A binder at this site had to cover greasy and aromatic side chains on a set of β-strands while also accommodating the charged residues, many of them acidic, around that surface. The target was a DUF1934 family protein from a Mollicutes bacterium, possibly a single domain of it, and the binder was a 124-residue nanobody. Nothing described here was made or assayed, and all structures and binding effects are predictions.

Target sequence: MSKIQINSILKTSNEVIKKEFMGIIIDNKIIYDEDKIKVTILLNKDQLKMKRETSDYCISFAFSNNCTSKCVYNVKKPNMVIYLNVETKCLIIDDNRIIIEYDLYQEKELIESVMFELMYEVIR

Starting nanobody sequence: QVQLQESGGGLVQAGGSLRLSCATSTHDLRRDIMAWFRQAPGKEREFVAVLSSRGSRTDYANSVKNRFTISRDNAKNTVYLQMNSLKPEDTAVYYCAAIDIDELILPKGGLFNWGQGTQVTVSS

Here is the predicted structure of the unmutated complex.
């Protein structure tokens, strides 16, 4: 288990959001808190799974190049599930950098195009 | 702040029909995921129906499937719930809810913008 300093950039059609966090890396898993949101990223060779969870909801993503996957948005109170589709346009996983570009659909309707970049450095 | 207003509730005999409306003058609903929920006395608020942000996809609670239809009229900035073959167990306060697509990607608080509710009472 290693502590990491995280810098993230999220770009949507309307916003560019840059944030810094402290997190941990355990094997192939990155964990950090973005305010009240617990973010868990599981890194596999050519795949990335991301979960964003609060007391009110849990959002699960799966990214893999050249794939369409499910995004599951579990609302906890009141209970409801929203199913979305993710088309991964670009997934780059380097030693200290993750870049994800994806289109988010509800069924066949484009909701948003997103670019997410996460850079992290191990802190002794 | 989004201000959703439901209308169209009332008293109806079992087997009857009602159409609920949900509108706002303060927010453009065209990009929102729109949903209806209901709350019977002494019960938790439960999911009824959801309509995609572009309106081409719907989903329903099993208890209302094939009896209720959610739709929208973008020219009127209004979402509807057509309720047919009403049963006494459909008696509840019905709430409209809006989910901004930006809140799906980066939820910053409560996911839903709730309406005030409208009472539906189904008599035997």
């Amino acid at each position: 288990m290693s502590k990491i300093q995280i810098n993230s950039i999220l770009k949507t059609s309307n916003e560019v959001i840059k944030k810094e966090f402290m997190g941990i890396i355990i094997d192939n898993k990155i964990i950090y808190d973005e305010d009240k949101i617990k973010v868990t990223i599981l890194l596999n060779k050519d795949q990335l799974k991301m979960k964003r969870e609060t007391s009110d909801y849990c959002i699960s993503f799966a990214f893999s190049n050249n794939c369409t996957s499910k995004c599951v948005y579990n609302v906890k109170k009141p209970n409801m599930v929203i199913y979305l589709n993710v088309e991964t346009k670009c997934l780059i996983i380097d030693d200290n950098r993750i870049i994800i570009e994806y289109d988010l659909y509800q069924e066949k309707e484009l909701i948003e195009s997103v670019m997410f970049e996460l850079m992290y450095e191990v802190i002794r | 702040q989004v201000q959703l207003q439901e209308s169209g509730g009332g008293l109806v005999q079992a087997g009857g029909s009602l159409r609920l409306s949900c509108a706002t003058s303060t927010h453009d609903l065209r990009r929102d995921i729109m949903a209806w929920f209901r709350q019977a006395p002494g019960k938790e608020r439960e999911f009824v129906a959801v309509l995609s942000s572009r309106g081409s996809r719907t989903d329903y609670a099993n208890s209302v499937k094939n009896r209720f239809t959610i739709s929208r009229d973008n020219a009127k900035n209004t979402v509807y719930l057509q309720m047919n073959s009403l049963k006494p167990e459909d008696t509840a306060v019905y709430y409209c809810a809006a989910i901004d697509i930006d809140e799906l990607i980066l939820p910053k608080g409560g996911l839903f913008n709730w309406g005030q509710g409208t009472q539906v009472t189904v008599s035997s």

Residues are numbered sequentially along each chain, not by an antibody scheme, and all replacements were in the binder.

At the start, the binder's CDR3 lay across the target's strands, touching Tyr73, Val75 and Ile111 among others. Framework residues Phe37, Arg45, Phe47 and Trp114 gathered around the target's Pro78 and Met80, while CDR2 faced the target's stretch from Gln106 to Leu110.

The first design, Arg57→Ser in CDR2, left predicted binding about the same and was not kept. Arginine and serine both rested against the target's Glu107, and the binder's Pro107 picked up a contact with target Ile37. The arginine had formed no salt bridge, which may explain why its charge was dispensable.

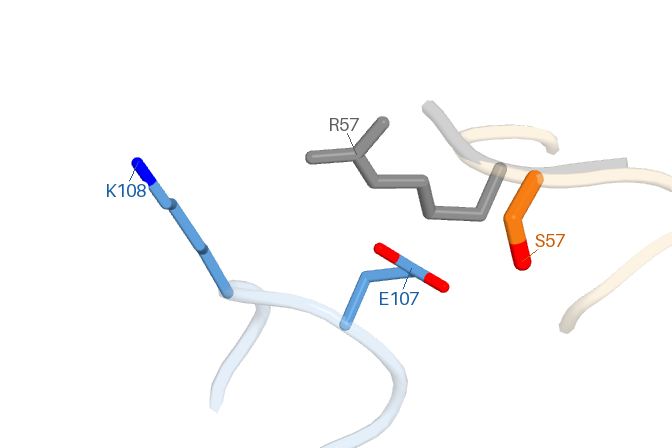
Arg57→Ser beside target Glu107 and Lys108, with the old side chain gray, the new one orange and target residues blue. These views use one predicted model apiece and draw its polar contacts as dashes; only those that persist from model to model count as bonds in the text.

Glu103→Tyr in CDR3 gave a poorer predicted binder than the starting design. The glutamate had only grazed the target's Tyr73, and the new ring found no lasting partner. Nearby, the binder's Leu106 left target Leu10 and Ile17, while its Pro107 reached Ile17. These shifts did not clearly explain the result.

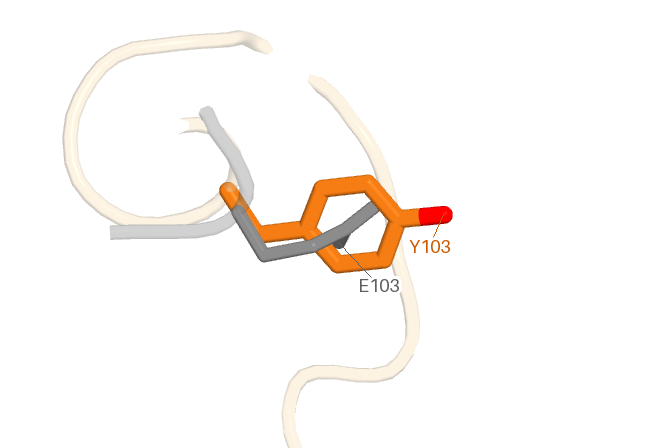
Glu103→Tyr, with no target residue near enough to be drawn.

With Ile99→Asn, Ile101→Met and Pro107→Ile together in CDR3, predicted binding was far weaker, and the nanobody could not be placed reliably on the target. Originally, Ile99 had brushed target Met80 and Ile82, Ile101 had met target Ile111, and Pro107 had lain against target Tyr57. A polar amide near greasy residues or the loss of proline's backbone constraint could have hurt, but no single replacement could be blamed.

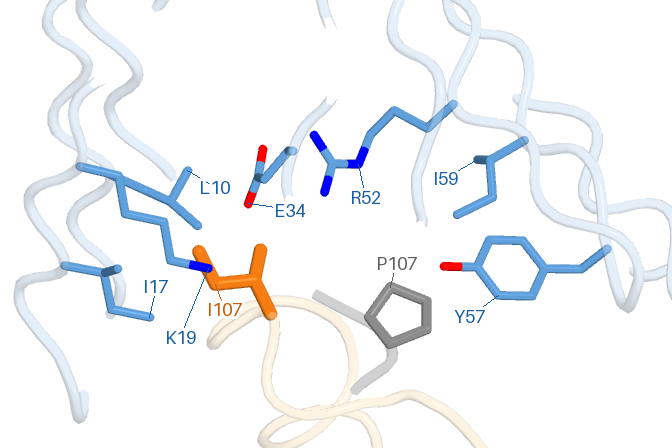
Pro107→Ile laid onto the earlier design's pose, among target residues including Ile17, Lys19, Glu34 and Tyr57.

Asp102→Arg in CDR3 was predicted to bind more tightly and became the best design so far. The aspartate had sat close to the target's Glu112, pairing two negative charges. The arginine made only glancing contact with target Ile111 and Glu112, so relief of repulsion was a likelier explanation than a new attraction. The loop's contacts also shifted: binder Ile101, Leu104 and Pro107 gained target Leu84, Ile59 and Ile17, respectively, while binder Ile105 left Glu112 and Leu106 left Leu10 and Ile17.

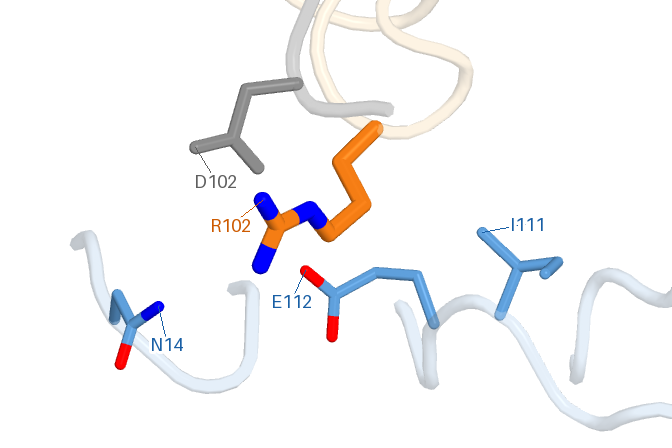
Asp102→Arg near target Asn14, Ile111 and Glu112.

On that Arg102 background, Leu111→Phe in CDR3 weakened predicted binding. Leucine had leaned on the target's Asp56 and Tyr57, whereas phenylalanine kept no consistent contact. The larger, stiffer side chain apparently did not fit this partly polar edge.

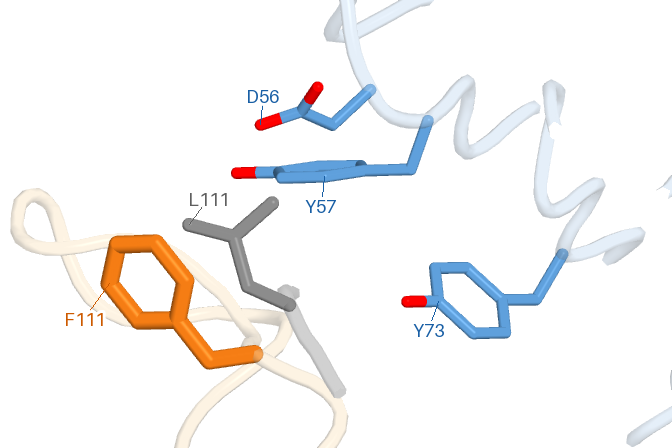
Leu111→Phe with target Asp56, Tyr57 and Tyr73.

The design carrying Ile101→Phe was a poorer predicted binder than the best design so far. Isoleucine had touched target Leu84, Gln106 and Ile111; the ring gave up Gln106 but reached Tyr73 and Ile82. In the framework, Phe37 lost target Met80 and Trp114 lost target Pro78, although Phe47 gained Pro78. The extra bulk may have improved local coverage at the cost of how the whole nanobody sat.

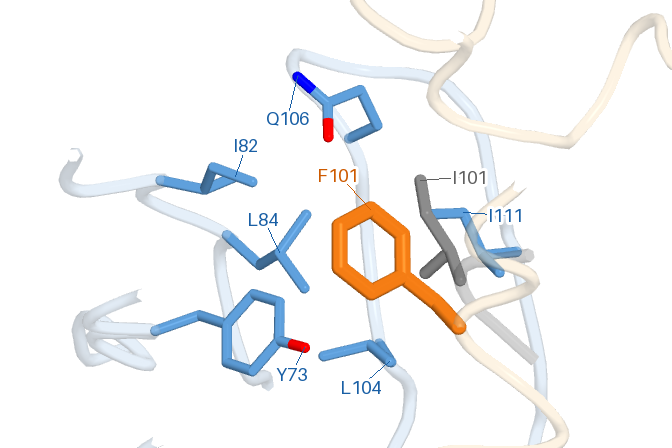
Ile101→Phe among target Tyr73, Ile82, Leu84, Leu104, Gln106 and Ile111.

Predicted binding was weaker with Ile33→Pro at the end of CDR1. Isoleucine had spanned the target's Ile82 and Gln106, but proline reached only Gln106. The binder's Pro107 and Trp114 also lost contacts. Gains elsewhere, including a salt bridge from binder Glu44 to target Lys77, did not compensate, suggesting that isoleucine's hydrophobic reach or its ordinary backbone mattered.

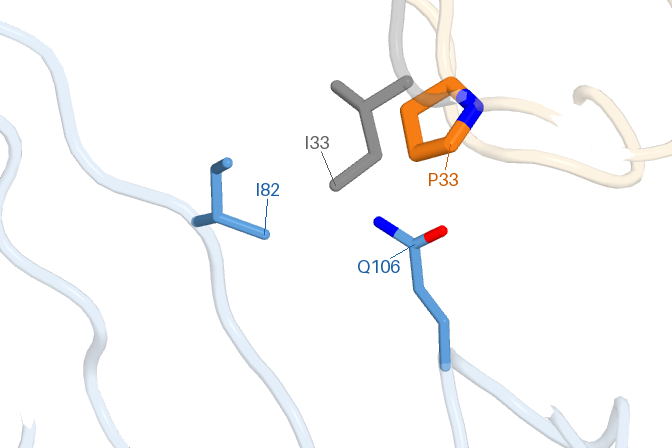
Ile33→Pro beside target Ile82 and Gln106.

The next design combined Arg54→Val in CDR2 with Leu104→Phe and Gly109→Arg in CDR3, and was predicted to bind more weakly. Valine still touched the target's Glu109 but could not keep the arginine's salt bridge, and binder Ser56 lost its hydrogen bond to target Glu107. Phe104 retained target Ile59 and Tyr73 and added Leu84. Arg109 lay against target Lys36, a like charge, where glycine had only skimmed Tyr57. Either electrostatic change was a plausible cost, though neither was tried alone.

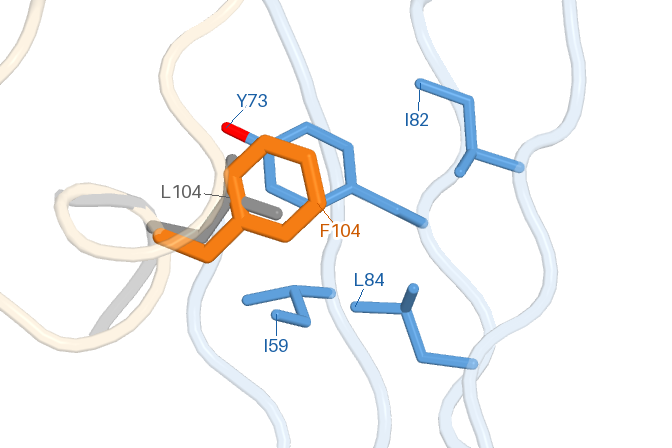
Leu104→Phe among target Ile59, Tyr73, Ile82 and Leu84.

Ser56→Arg in CDR2 made no appreciable difference to predicted binding and was not adopted. Serine's hydrogen bond to the target's Glu107 gave way to a faint arginine contact, and binder Trp114 lost target Pro78. Merely placing a positive charge near this glutamate seemed to offer no net benefit.

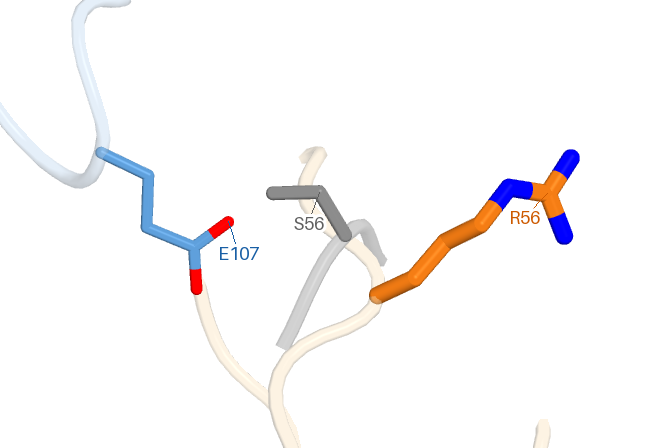
Ser56→Arg next to target Glu107.

Ile101→Leu and Phe112→Leu, both in CDR3, together produced a better predicted binder, which became the best design so far. Each kept its predecessor's target partners: Leu84, Gln106 and Ile111 for position 101, and Val75 and Met80 for position 112. Binder Ala35 gained target Met80, while Pro107 lost target Glu34 and Trp114 lost target Pro78. The leucines may have fitted the same hydrophobic surfaces more comfortably, but the contacts did not reveal why, or which replacement mattered.

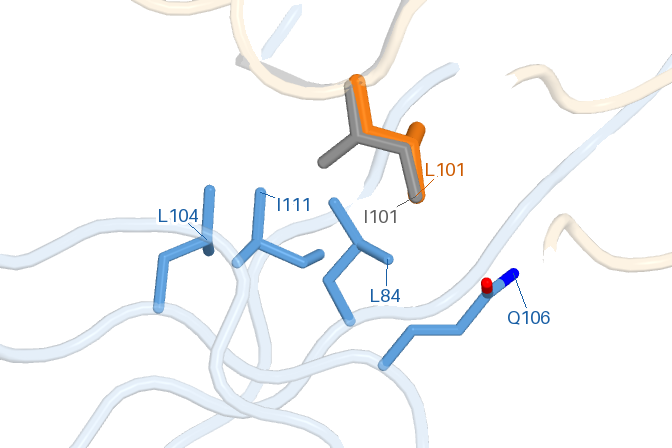
Ile101→Leu among target Leu84, Leu104, Gln106 and Ile111.

Ser56→Arg was then tried with both leucines in place, and predicted binding was essentially unchanged. Again the hydrogen bond to target Glu107 became a marginal contact, suggesting that this bond was not critical. Serine stayed.

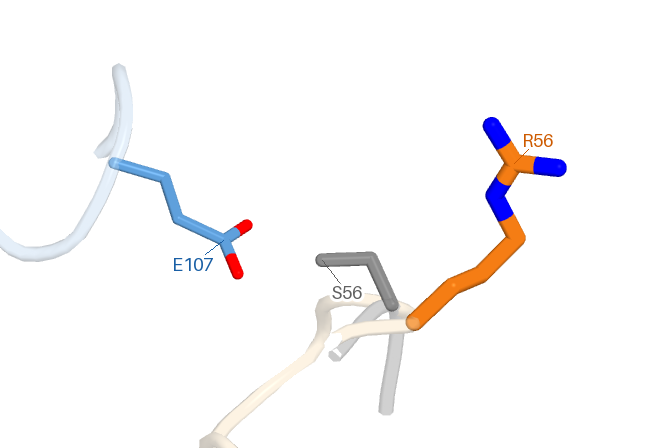
Ser56→Arg with target Glu107.

Ile99→Thr in CDR3 was predicted to bind more weakly than the best design so far. Both side chains touched the target's Tyr73, and the design even gained a hydrogen bond from binder Ser52 to target Glu107 and a contact from binder Pro107 to target Glu34. The contacts therefore did not account for the loss, though a smaller, more polar residue may have covered the aromatic ring less well.

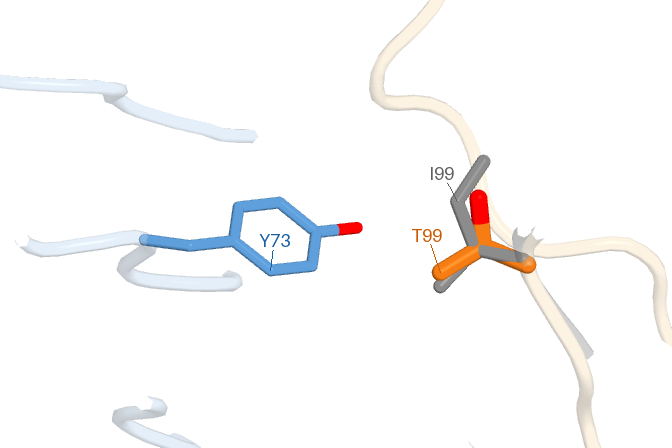
Ile99→Thr beside target Tyr73.

Combining Arg54→Met, Arg102→Tyr and Leu104→Tyr gave a far poorer predicted binder. Methionine stayed against the target's Glu109 without the salt bridge. Binder Tyr102 kept the arginine's contact with target Ile111, hydrogen-bonded to its backbone and touched Glu112. Tyr104 held target Ile59 but exchanged Tyr73 for Phe61. Binder Ala35 and Val50 both lost target Met80, and Leu101 lost target Gln106. Removing positive charges near glutamates while adding bulky rings may have unseated the binder, but the effects could not be separated.

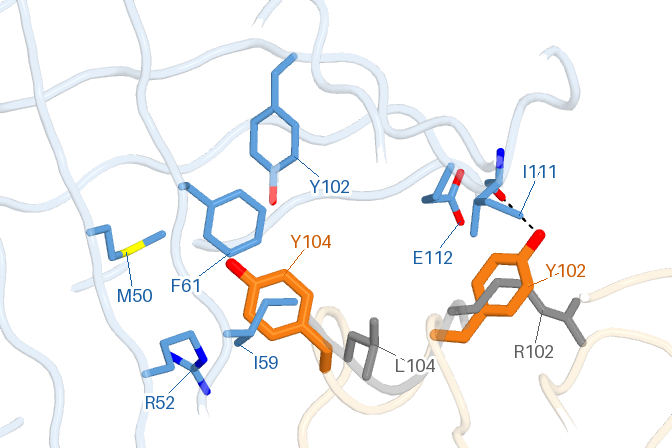
Leu104→Tyr and Arg102→Tyr with target residues including Ile59, Phe61, Ile111 and Glu112.

Predicted binding was much weaker for Leu104→Asp, Pro107→Ala and Phe112's successor replaced as Leu112→Gln, all in CDR3. Aspartate hydrogen-bonded to target Tyr73 and touched Tyr57 but abandoned Ile59. Alanine met target Glu34 instead of Ile17, and glutamine held neither Val75 nor Met80. Backbone hydrogen bonds from binder Leu106 to target Arg52 and from binder Gly110 to target Tyr57 disappeared. A new salt bridge from binder Lys108 to target Glu15 did not offset what was probably a combined loss of hydrophobic cover and loop shape.

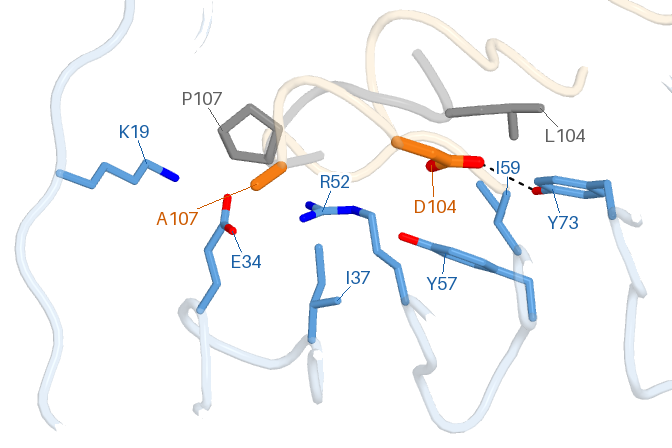
Leu104→Asp and Pro107→Ala with target residues including Glu34, Tyr57, Ile59 and Tyr73.

With Ser53→Arg, Arg57→Ser and Leu111→Ser, predicted binding was stronger, and all were kept. Arg53 in CDR2 preserved the backbone hydrogen bond to target Gln106; it gave up serine's side-chain bond but lay along target Glu109 and Ile111 and formed a salt bridge with Glu109. Ser57 and Ser111 turned simple contacts into hydrogen bonds with target Glu107 and Asp56, respectively, and binder Pro107 gained target Lys19 and Glu34. Arg57→Ser alone had been neutral on the starting design, which pointed toward the other replacements without isolating either.

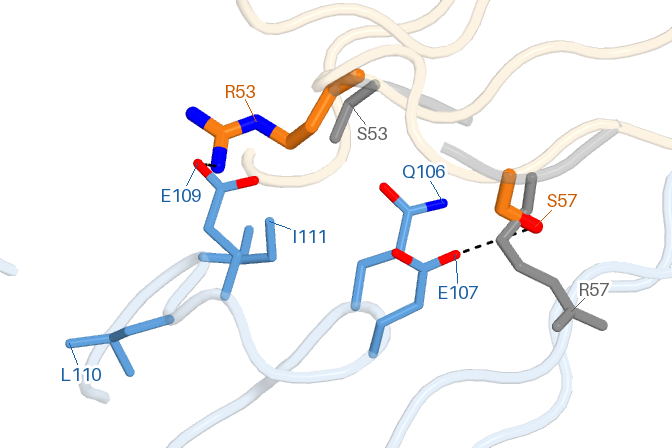
Ser53→Arg and Arg57→Ser beside target Gln106, Glu107, Glu109, Leu110 and Ile111.

That design was the best overall, a far better predicted binder than the start, with a confidently modelled interface. It carried Ser53→Arg, Arg57→Ser, Ile101→Leu, Asp102→Arg, Leu111→Ser and Phe112→Leu.

Final nanobody sequence: QVQLQESGGGLVQAGGSLRLSCATSTHDLRRDIMAWFRQAPGKEREFVAVLSRRGSSTDYANSVKNRFTISRDNAKNTVYLQMNSLKPEDTAVYYCAAIDLRELILPKGGSLNWGQGTQVTVSS

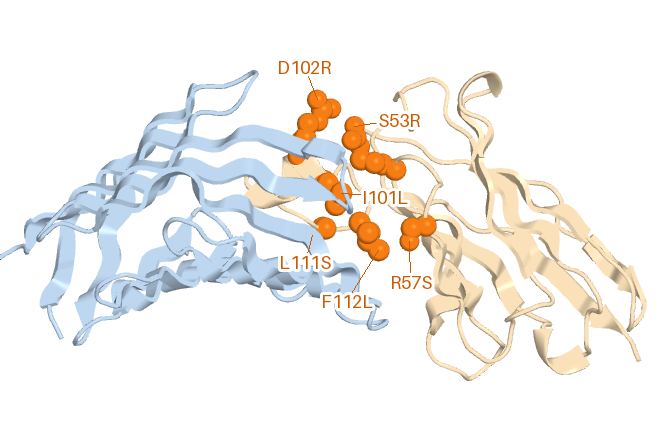
The final complex, with the target pale blue, the binder pale orange and side chains differing from the start as orange spheres.

The predictions favored aliphatic side chains over the target's hydrophobic center: binder Ile33 on Ile82, Ile99 on Tyr73, Leu101 on Leu84 and Ile111, Leu104 on Ile59 and Tyr73, and Leu112 on Val75 and Met80. The framework's cover of target Pro78 and Met80 and the binder's Pro107 also persisted, although the evidence for positions 104, 107 and 112 came only from combined replacements.

At the acidic rim, the predictions favored arginine over aspartate at binder position 102, near target Glu112. The best design also set Arg53 and Arg54 against target Glu109 and used small hydrogen-bonding serines against target Glu107 and Asp56, while arginine at binder position 56 or 57 offered no clear advantage. The changes to avoid, on these predictions, were new aromatic rings at binder positions 101, 103 and 111, proline at 33, polar residues at the hydrophobic anchors, and like charges facing each other across the interface.